# Side-chain substitutions in a minibinder against SixA

The target was the phosphohistidine phosphatase SixA from Truepera: MITLLLIRHALADEHGPNYPDDSLRPLVDKGHQQAAALAETLSALAINLDRLFTSPYRRALETAEPLASCVATGKLEPLEALADEDYPQLLAELEAQLADGAETVALVGHEPYLSELASLLLVGDPQAVEIDFKKAALMVLTGPLAPGQMSLAMMLPPRVYRRLAKHKG

The starting design was a 70-residue minibinder: MSERERLIREFYRKLAEIGPLPDEEFEKELDKVVEEFAKENGIPVKEVDEFLPFYPPGLIRVKRRGRRRR

The two are predicted to dock like this:
């Protein structure tokens, strides 16, 4: 039984000549504000992370950085499978790390991979559902970490984060 | 269906009425909808805020198999 948070990287700078290596494209100021607001929202919802994994791409790393405050160790862990879009490899790596007793795990990554992963976990087929997964949005799945075995617990677009962050309980 | 489930469904119906807005304008309308919904239903604003994490309508859709050419 696991709580899995799927997070799409926040608003990033546009493609262009300044980024010949796309993996180095950073967040814009609004993207940084979205990531900070997400961290505040997790705190307001009393969500504590056991592990925090991120794609190694700069925009994902930068989205994940404020979320490190929600992990007791403060550890932010790059994971290549989140950039490579390899579901079997990702699930195998998560299972190995969860065997240590982790119960709440966050993944910061990219579209369309996160929507495909969510579809796979919810219904057993990565192409079965389409998800409007906004940049900086949070999707939470719960259940056994296996295809078709998880349930959708919540989904939050970034535009509600300010409201939620006000109500610490 | 429980009273809580009825309230959540009704709340999301009210949220859908806001429509497409830039984030700053949406946030102002969201505040109004939350406060009005709490008043109309005689429940605390904090309780209405707890409805926000539930599945917003229209975010997840079943894909059409084999019919994409049209």
């Amino acid at each position: 039984m696991i709580t899995l948070l799927l997070i799409r990287h926040a608003l990033a700078d546009e493609h262009g000549p300044n980024y010949p290596d796309d993996s180095l494209r950073p967040l814009v100021d609004k993207g940084h504000q979205q990531a900070a607001a997400l961290a505040e929202t997790l705190s307001a919802l009393a969500i504590n992370l056991d592990r925090l994994f991120t794609s190694p791409y700069r925009r994902a790393l930068e989205t994940a950085e404020p979320l490190a405050s929600c992990v007791a160790t403060g550890k932010l862990e790059p994971l290549e499978a989140l950039a490579d879009e390899d579901y079997p490899q990702l699930l195998a790596e998560l299972e190995a790390q969860l065997a240590d007793g982790a119960e709440t795990v966050a993944l910061v990554g990219h579209e369309p991979y996160l929507s495909e992963l969510a579809s796979l976990l919810l219904v057993g087929d990565p192409q079965a559902v389409e998800i409007d997964f906004k940049k900086a949005a949070l999707m939470v799945l719960t259940g056994p970490l296996a295809p078709g075995q998880m349930s959708l617990a919540m989904m939050l677009p970034p535009r509600v984060y300010r409201r939620l962050a006000k109500h610490k309980g | 269906m429980s009273e809580r489930e009825r309230l959540i469904r009704e709340f999301y119906r009210k949220l859908a009425e806001i429509g497409p807005l830039p984030d700053e304008e949406f946030e102002k309308e969201l505040d109004k909808v939350v406060e009005e919904f709490a008043k109309e239903n005689g429940i605390p604003v904090k309780e209405v805020d707890e409805f926000l994490p539930f599945y917003p309508p229209g975010l997840i859709r079943v894909k059409r198999r084999g019919r994409r050419r049209r």

The site combined a basic helical face of the target (R159, R162, R163) bearing the hydrophobic V160 and L164, with strands around E130 and M155. Binder helices 2 and 3 lay against the helical face, while the following loop and strand ran along the target's strands. All structures and binding effects described here were predicted by computation, and none was measured.

## 1. Y55F

Y55F, in the binder loop after helix 3, ranked worse than the starting design. The tyrosine had rested against target L152, and phenylalanine removed only its hydroxyl. The variant could not be placed reliably, and the original contact did not explain the loss.

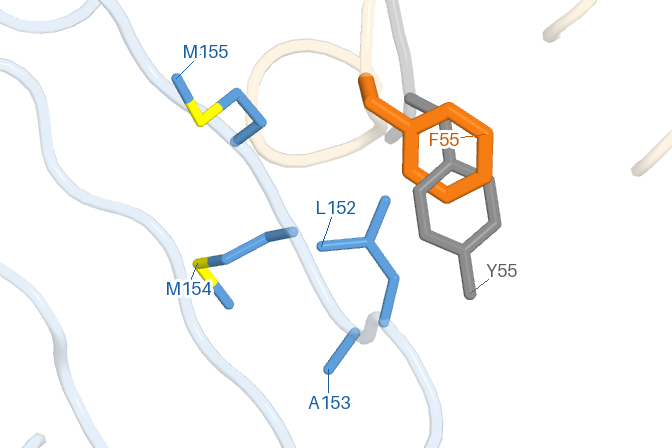
Y55F near target L152, A153, M154 and M155, with the old side chain gray, the new one orange and target residues blue. In every panel, a dashed line is a polar contact in that particular model; a bond that most other predictions lack is treated as absent in the text.

## 2. F26H

The modelled interaction got much weaker with F26H in binder helix 2. Phenylalanine had lain against target R159, and with histidine no dependable binding mode emerged. A smaller, more polar ring may have been a poorer partner for the arginine.

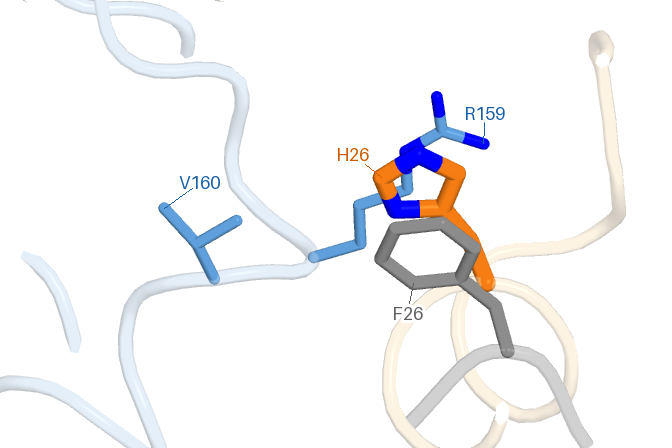
F26H laid onto the earlier pose, with target R159 and V160.

## 3. D49T and L52M

Together, D49T and L52M in helix 3 were computed to be strongly unfavorable. Binder D49 had formed a salt bridge with target R163 and a hydrogen bond to H167, while binder L52 touched target L164. Threonine removed the charge and methionine introduced a more flexible chain. The variant's position was uncertain, and neither substitution could be blamed individually.

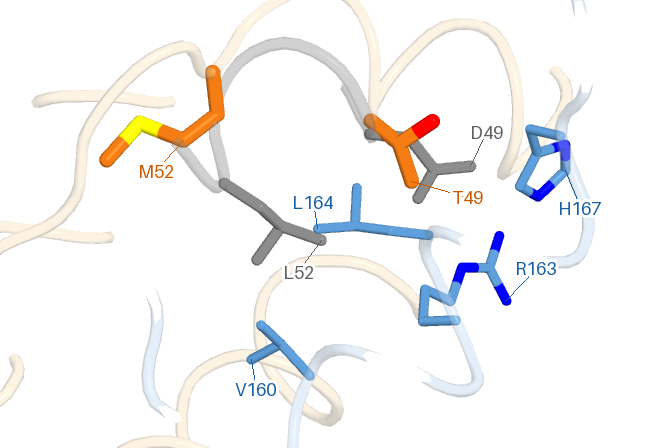
D49T and L52M laid onto the earlier pose, with target V160, R163, L164 and H167.

## 4. L7A and F26Y

The pair L7A and F26Y ranked far worse than the starting design. Binder L7, in helix 1, had no lasting target contact, though shortening it could have loosened the binder's own fold. Tyrosine added a hydroxyl to the ring beside target R159. No reliable complex was obtained, and the two effects could not be separated.

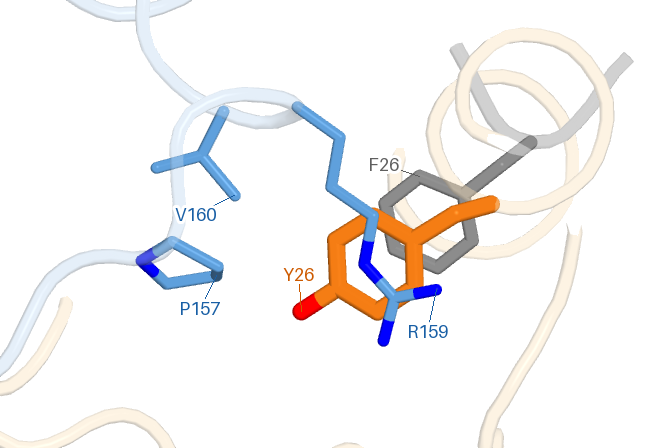
F26Y laid onto the earlier pose, with target P157, R159 and V160.

## 5. P20S and L59S

The loop substitutions P20S and L59S strengthened the modelled interaction, and this variant became the current lead. Binder position 20 stayed out of steady contact, but the backbones of its neighbors G19 and L21 gained hydrogen bonds to target R159. Removing proline may have let the loop adjust. Binder S59 kept the backbone hydrogen bond to target D132 but lost leucine's contact with M155. Neither change was tried alone, so the credit belonged to the pair.

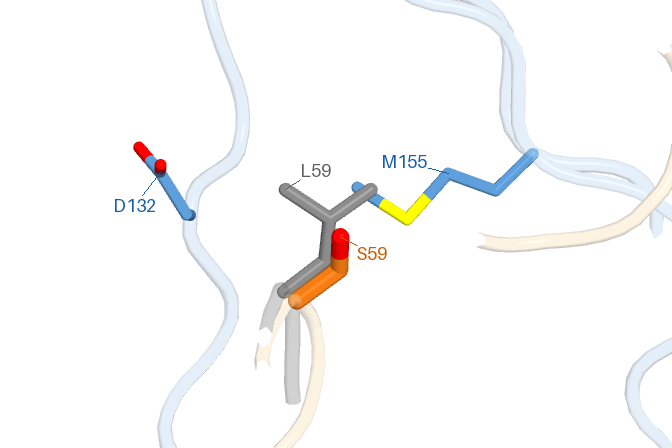
L59S with target D132 and M155.

## 6. F26W

Against the current lead, F26W ranked far worse. The model gave no trustworthy placement for the variant. Tryptophan's larger ring system may not have fitted where phenylalanine met target R159.

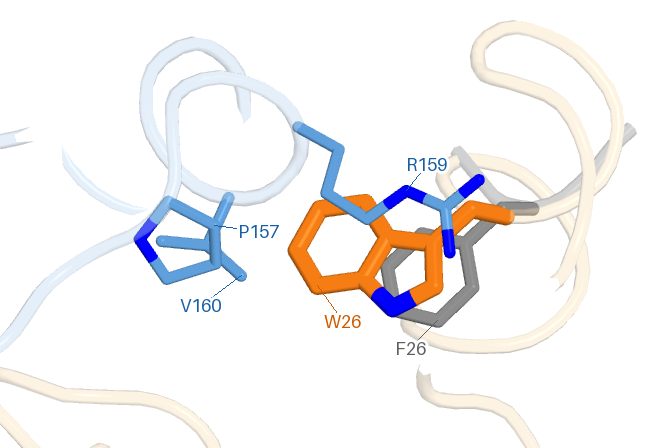
F26W laid onto the earlier pose, with target P157, R159 and V160.

## 7. F26Y

On its own, F26Y was computed to be unfavorable. The tyrosine touched target V160 as well as R159, and binder D23, E27 and I60 picked up contacts. However, binder D23 lost its salt bridge to target K30, and binder L30 left V160. Making room for the hydroxyl may have shifted helix 2.

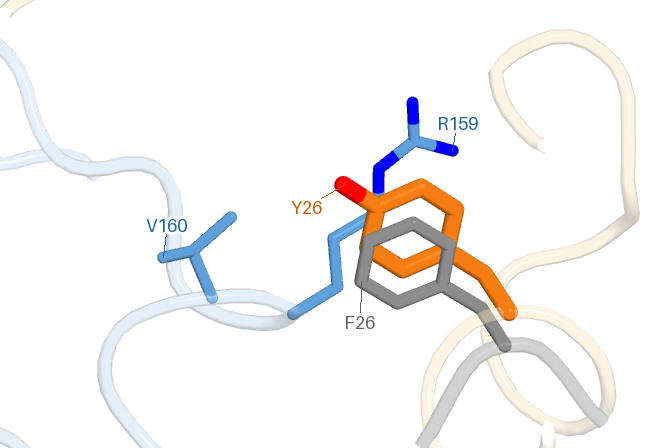
F26Y with target R159 and V160.

## 8. R61L

With R61L in the binder's strand, the modelled interaction got weaker. The backbone pairing with target E130 survived, but leucine could not replace arginine's salt bridge to that residue. Binder Y55 also lost contact with target L152. The missing positive charge was a plausible cause.

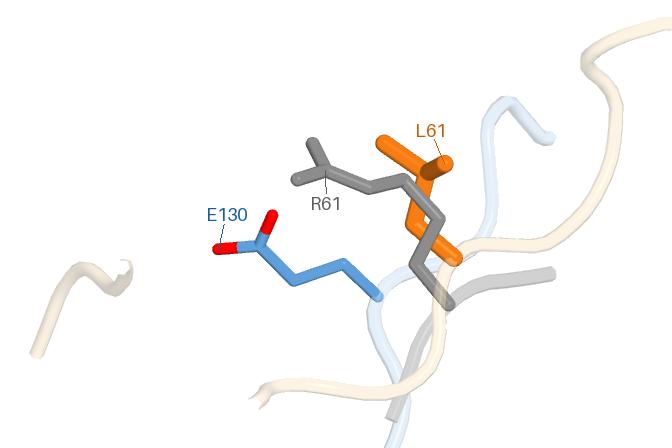
R61L with target E130.

## 9. Y55P

Y55P ranked better and was carried into the current lead. Where tyrosine had touched only target L152, proline lay along L152, A153, M154 and M155. Its compact, rigid ring probably let the loop sit closer to this strand, an advantage phenylalanine would not have offered.

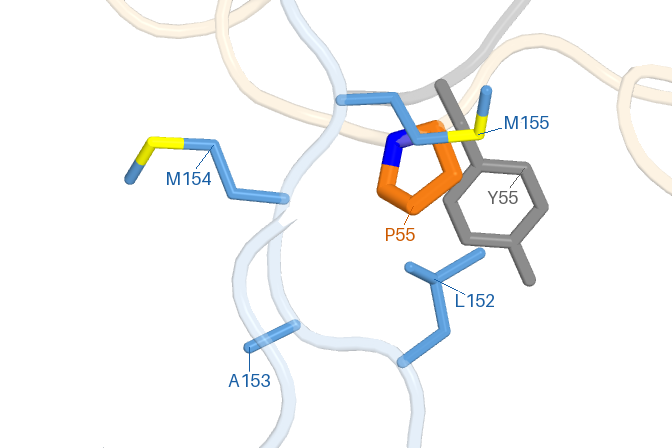
Y55P with target L152, A153, M154 and M155.

## 10. F26W

Repeated on the updated lead, F26W was again computed to be strongly unfavorable. Phenylalanine's contact with target R159 gave way to an uncertain complex, consistent with limited room at this position.

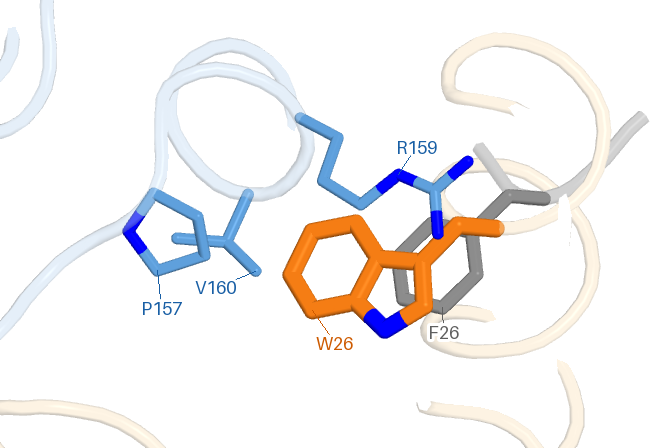
F26W laid onto the earlier pose, with target P157, R159 and V160.

## 11. V62P

The modelled interaction got stronger with V62P, which joined the current lead. In the binder's strand, valine had grazed target A128 and V129, and proline also brushed E130. Such light contacts hardly explained the gain. Proline may instead have steadied the backbone between binder R61 and K63, both of which paired with the target.

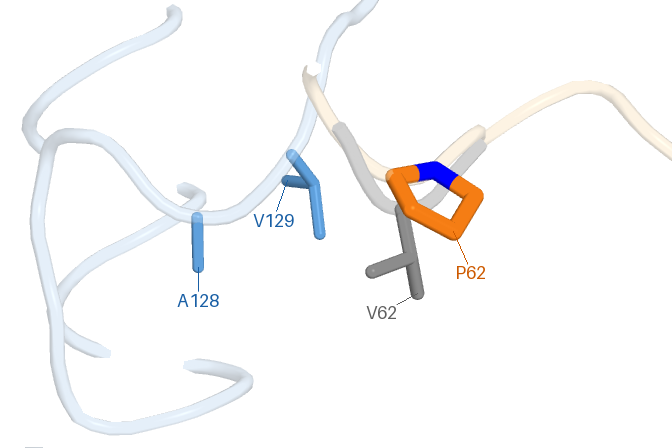
V62P with target A128 and V129.

## 12. K46R

K46R in helix 3 left the ranking essentially unchanged and was not kept. The substitution preserved the positive charge, and neither side chain made lasting contact with the target.

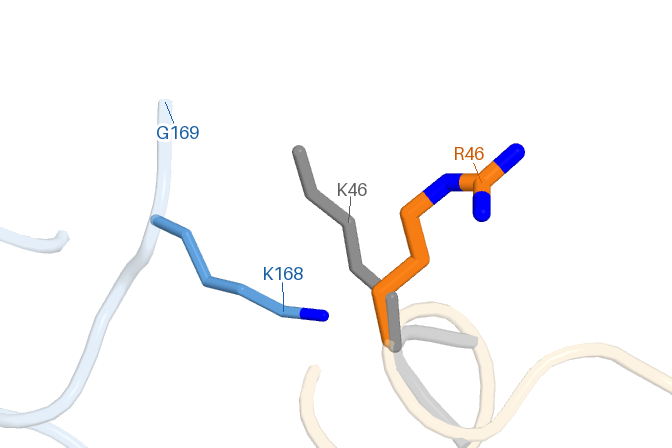
K46R with target K168 and G169.

## 13. P53L

P53L, at the end of helix 3, was computed to be favorable and entered the current lead. Proline had touched target M154 and L156. Leucine kept these contacts and the backbone hydrogen bond to M155, and also reached target L45 and L164. Fuller coverage of this hydrophobic patch apparently outweighed binder P55's loss of contact with target A153 and M154.

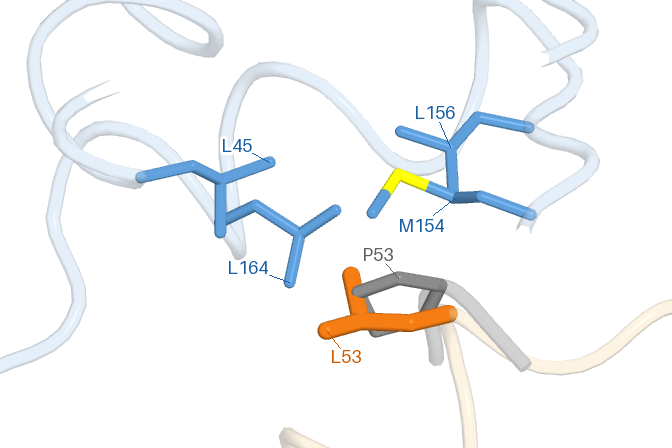
P53L with target L45, M154, L156 and L164.

## 14. F54H

The loop substitution F54H ranked about level with the current lead and was set aside. Phenylalanine had only skimmed target M155, and histidine had no steady contact. Binder P55 regained target M154, while binder L53 lost its backbone hydrogen bond to M155, changes that may have offset each other.

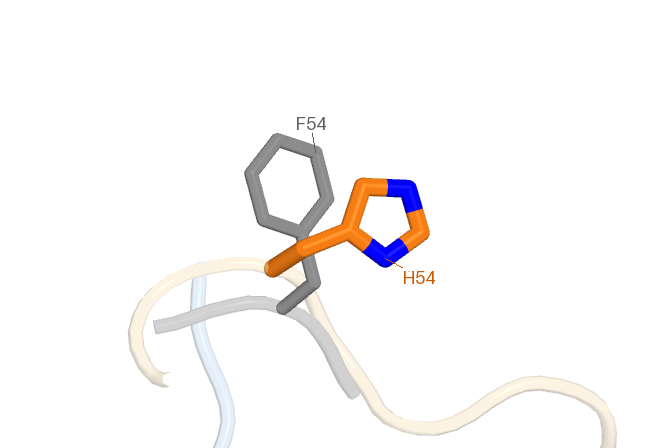
F54H, with no target residue close enough to be drawn.

## 15. K46S

K46S made little difference to the modelled interaction, so the lead stood. Binder K46 now grazed target G169, and serine lost that touch. Neither length nor charge seemed important here.

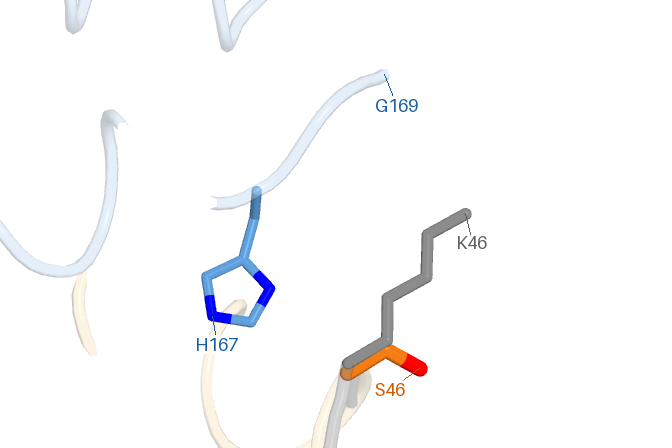
K46S with target H167 and G169.

## 16. L30F

L30F in binder helix 2 ranked worse than the current lead. Phenylalanine met target V160 and R163, as leucine had. Binder P55 regained target A153, but binder L53 lost L156, L164 and its backbone hydrogen bond to M155. The bulkier ring may have nudged the binder away from the hydrophobic patch.

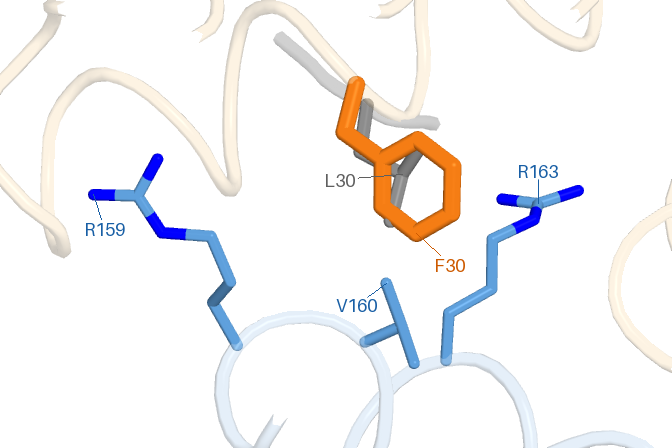
L30F with target R159, V160 and R163.

## 17. V34A

V34A in helix 2 was computed to be roughly neutral and was not adopted. Alanine still touched target R163, suggesting that valine's extra bulk contributed little. Binder D49 lost its hydrogen bond to target H167 without an evident cost.

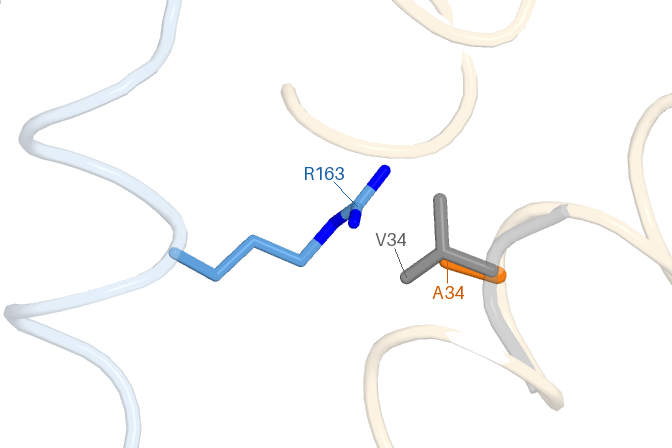
V34A with target R163.

## The final design

The best design came from variant 13 and carried P20S, P53L, Y55P, L59S and V62P. It ranked far better than the start, with a confidently predicted interface.

Its sequence was: MSERERLIREFYRKLAEIGSLPDEEFEKELDKVVEEFAKENGIPVKEVDEFLLFPPPGSIRPKRRGRRRR

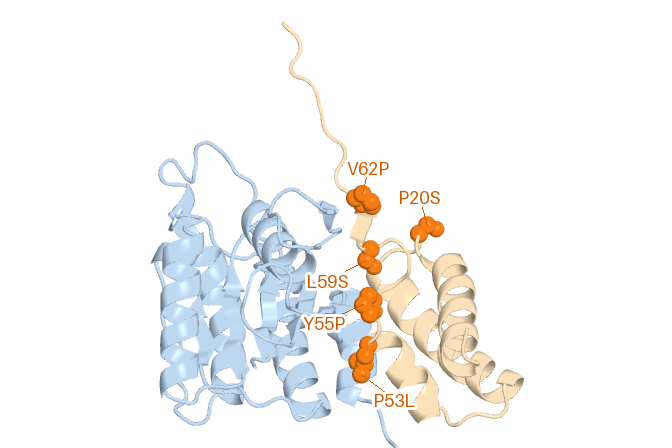
The final complex, with the target pale blue, the binder pale orange and side chains that differ from the start as orange spheres.

## What this target wants from a binder

On the helical face, the predictions favored closely fitting hydrophobic side chains surrounded by acidic ones. Binder F26 against target R159 outranked histidine, tyrosine and tryptophan, and binder L30 against V160 and R163 outranked phenylalanine. Binder D23, E27, D31 and D49 formed salt bridges to target K30, R159, R162 and R163, although none was tested alone.

At the hydrophobic patch of target L45, M154, L156 and L164, the predictions favored leucine at binder position 53, beside L52. At binder position 55, they preferred proline to either aromatic ring tried.

Along target A128 to D132, backbone hydrogen bonds from binder S59, R61 and K63 held the edge of the interface. Proline was favored at 62, and arginine over leucine at 61, although its salt bridge to target E130 was absent from the final model. The serines at 20 and 59 were supported only as a pair.

Binder positions 34, 46 and 54 tolerated the substitutions tried. The predictions argued against replacing F26, enlarging L30, putting leucine opposite target E130, or combining D49T with L52M.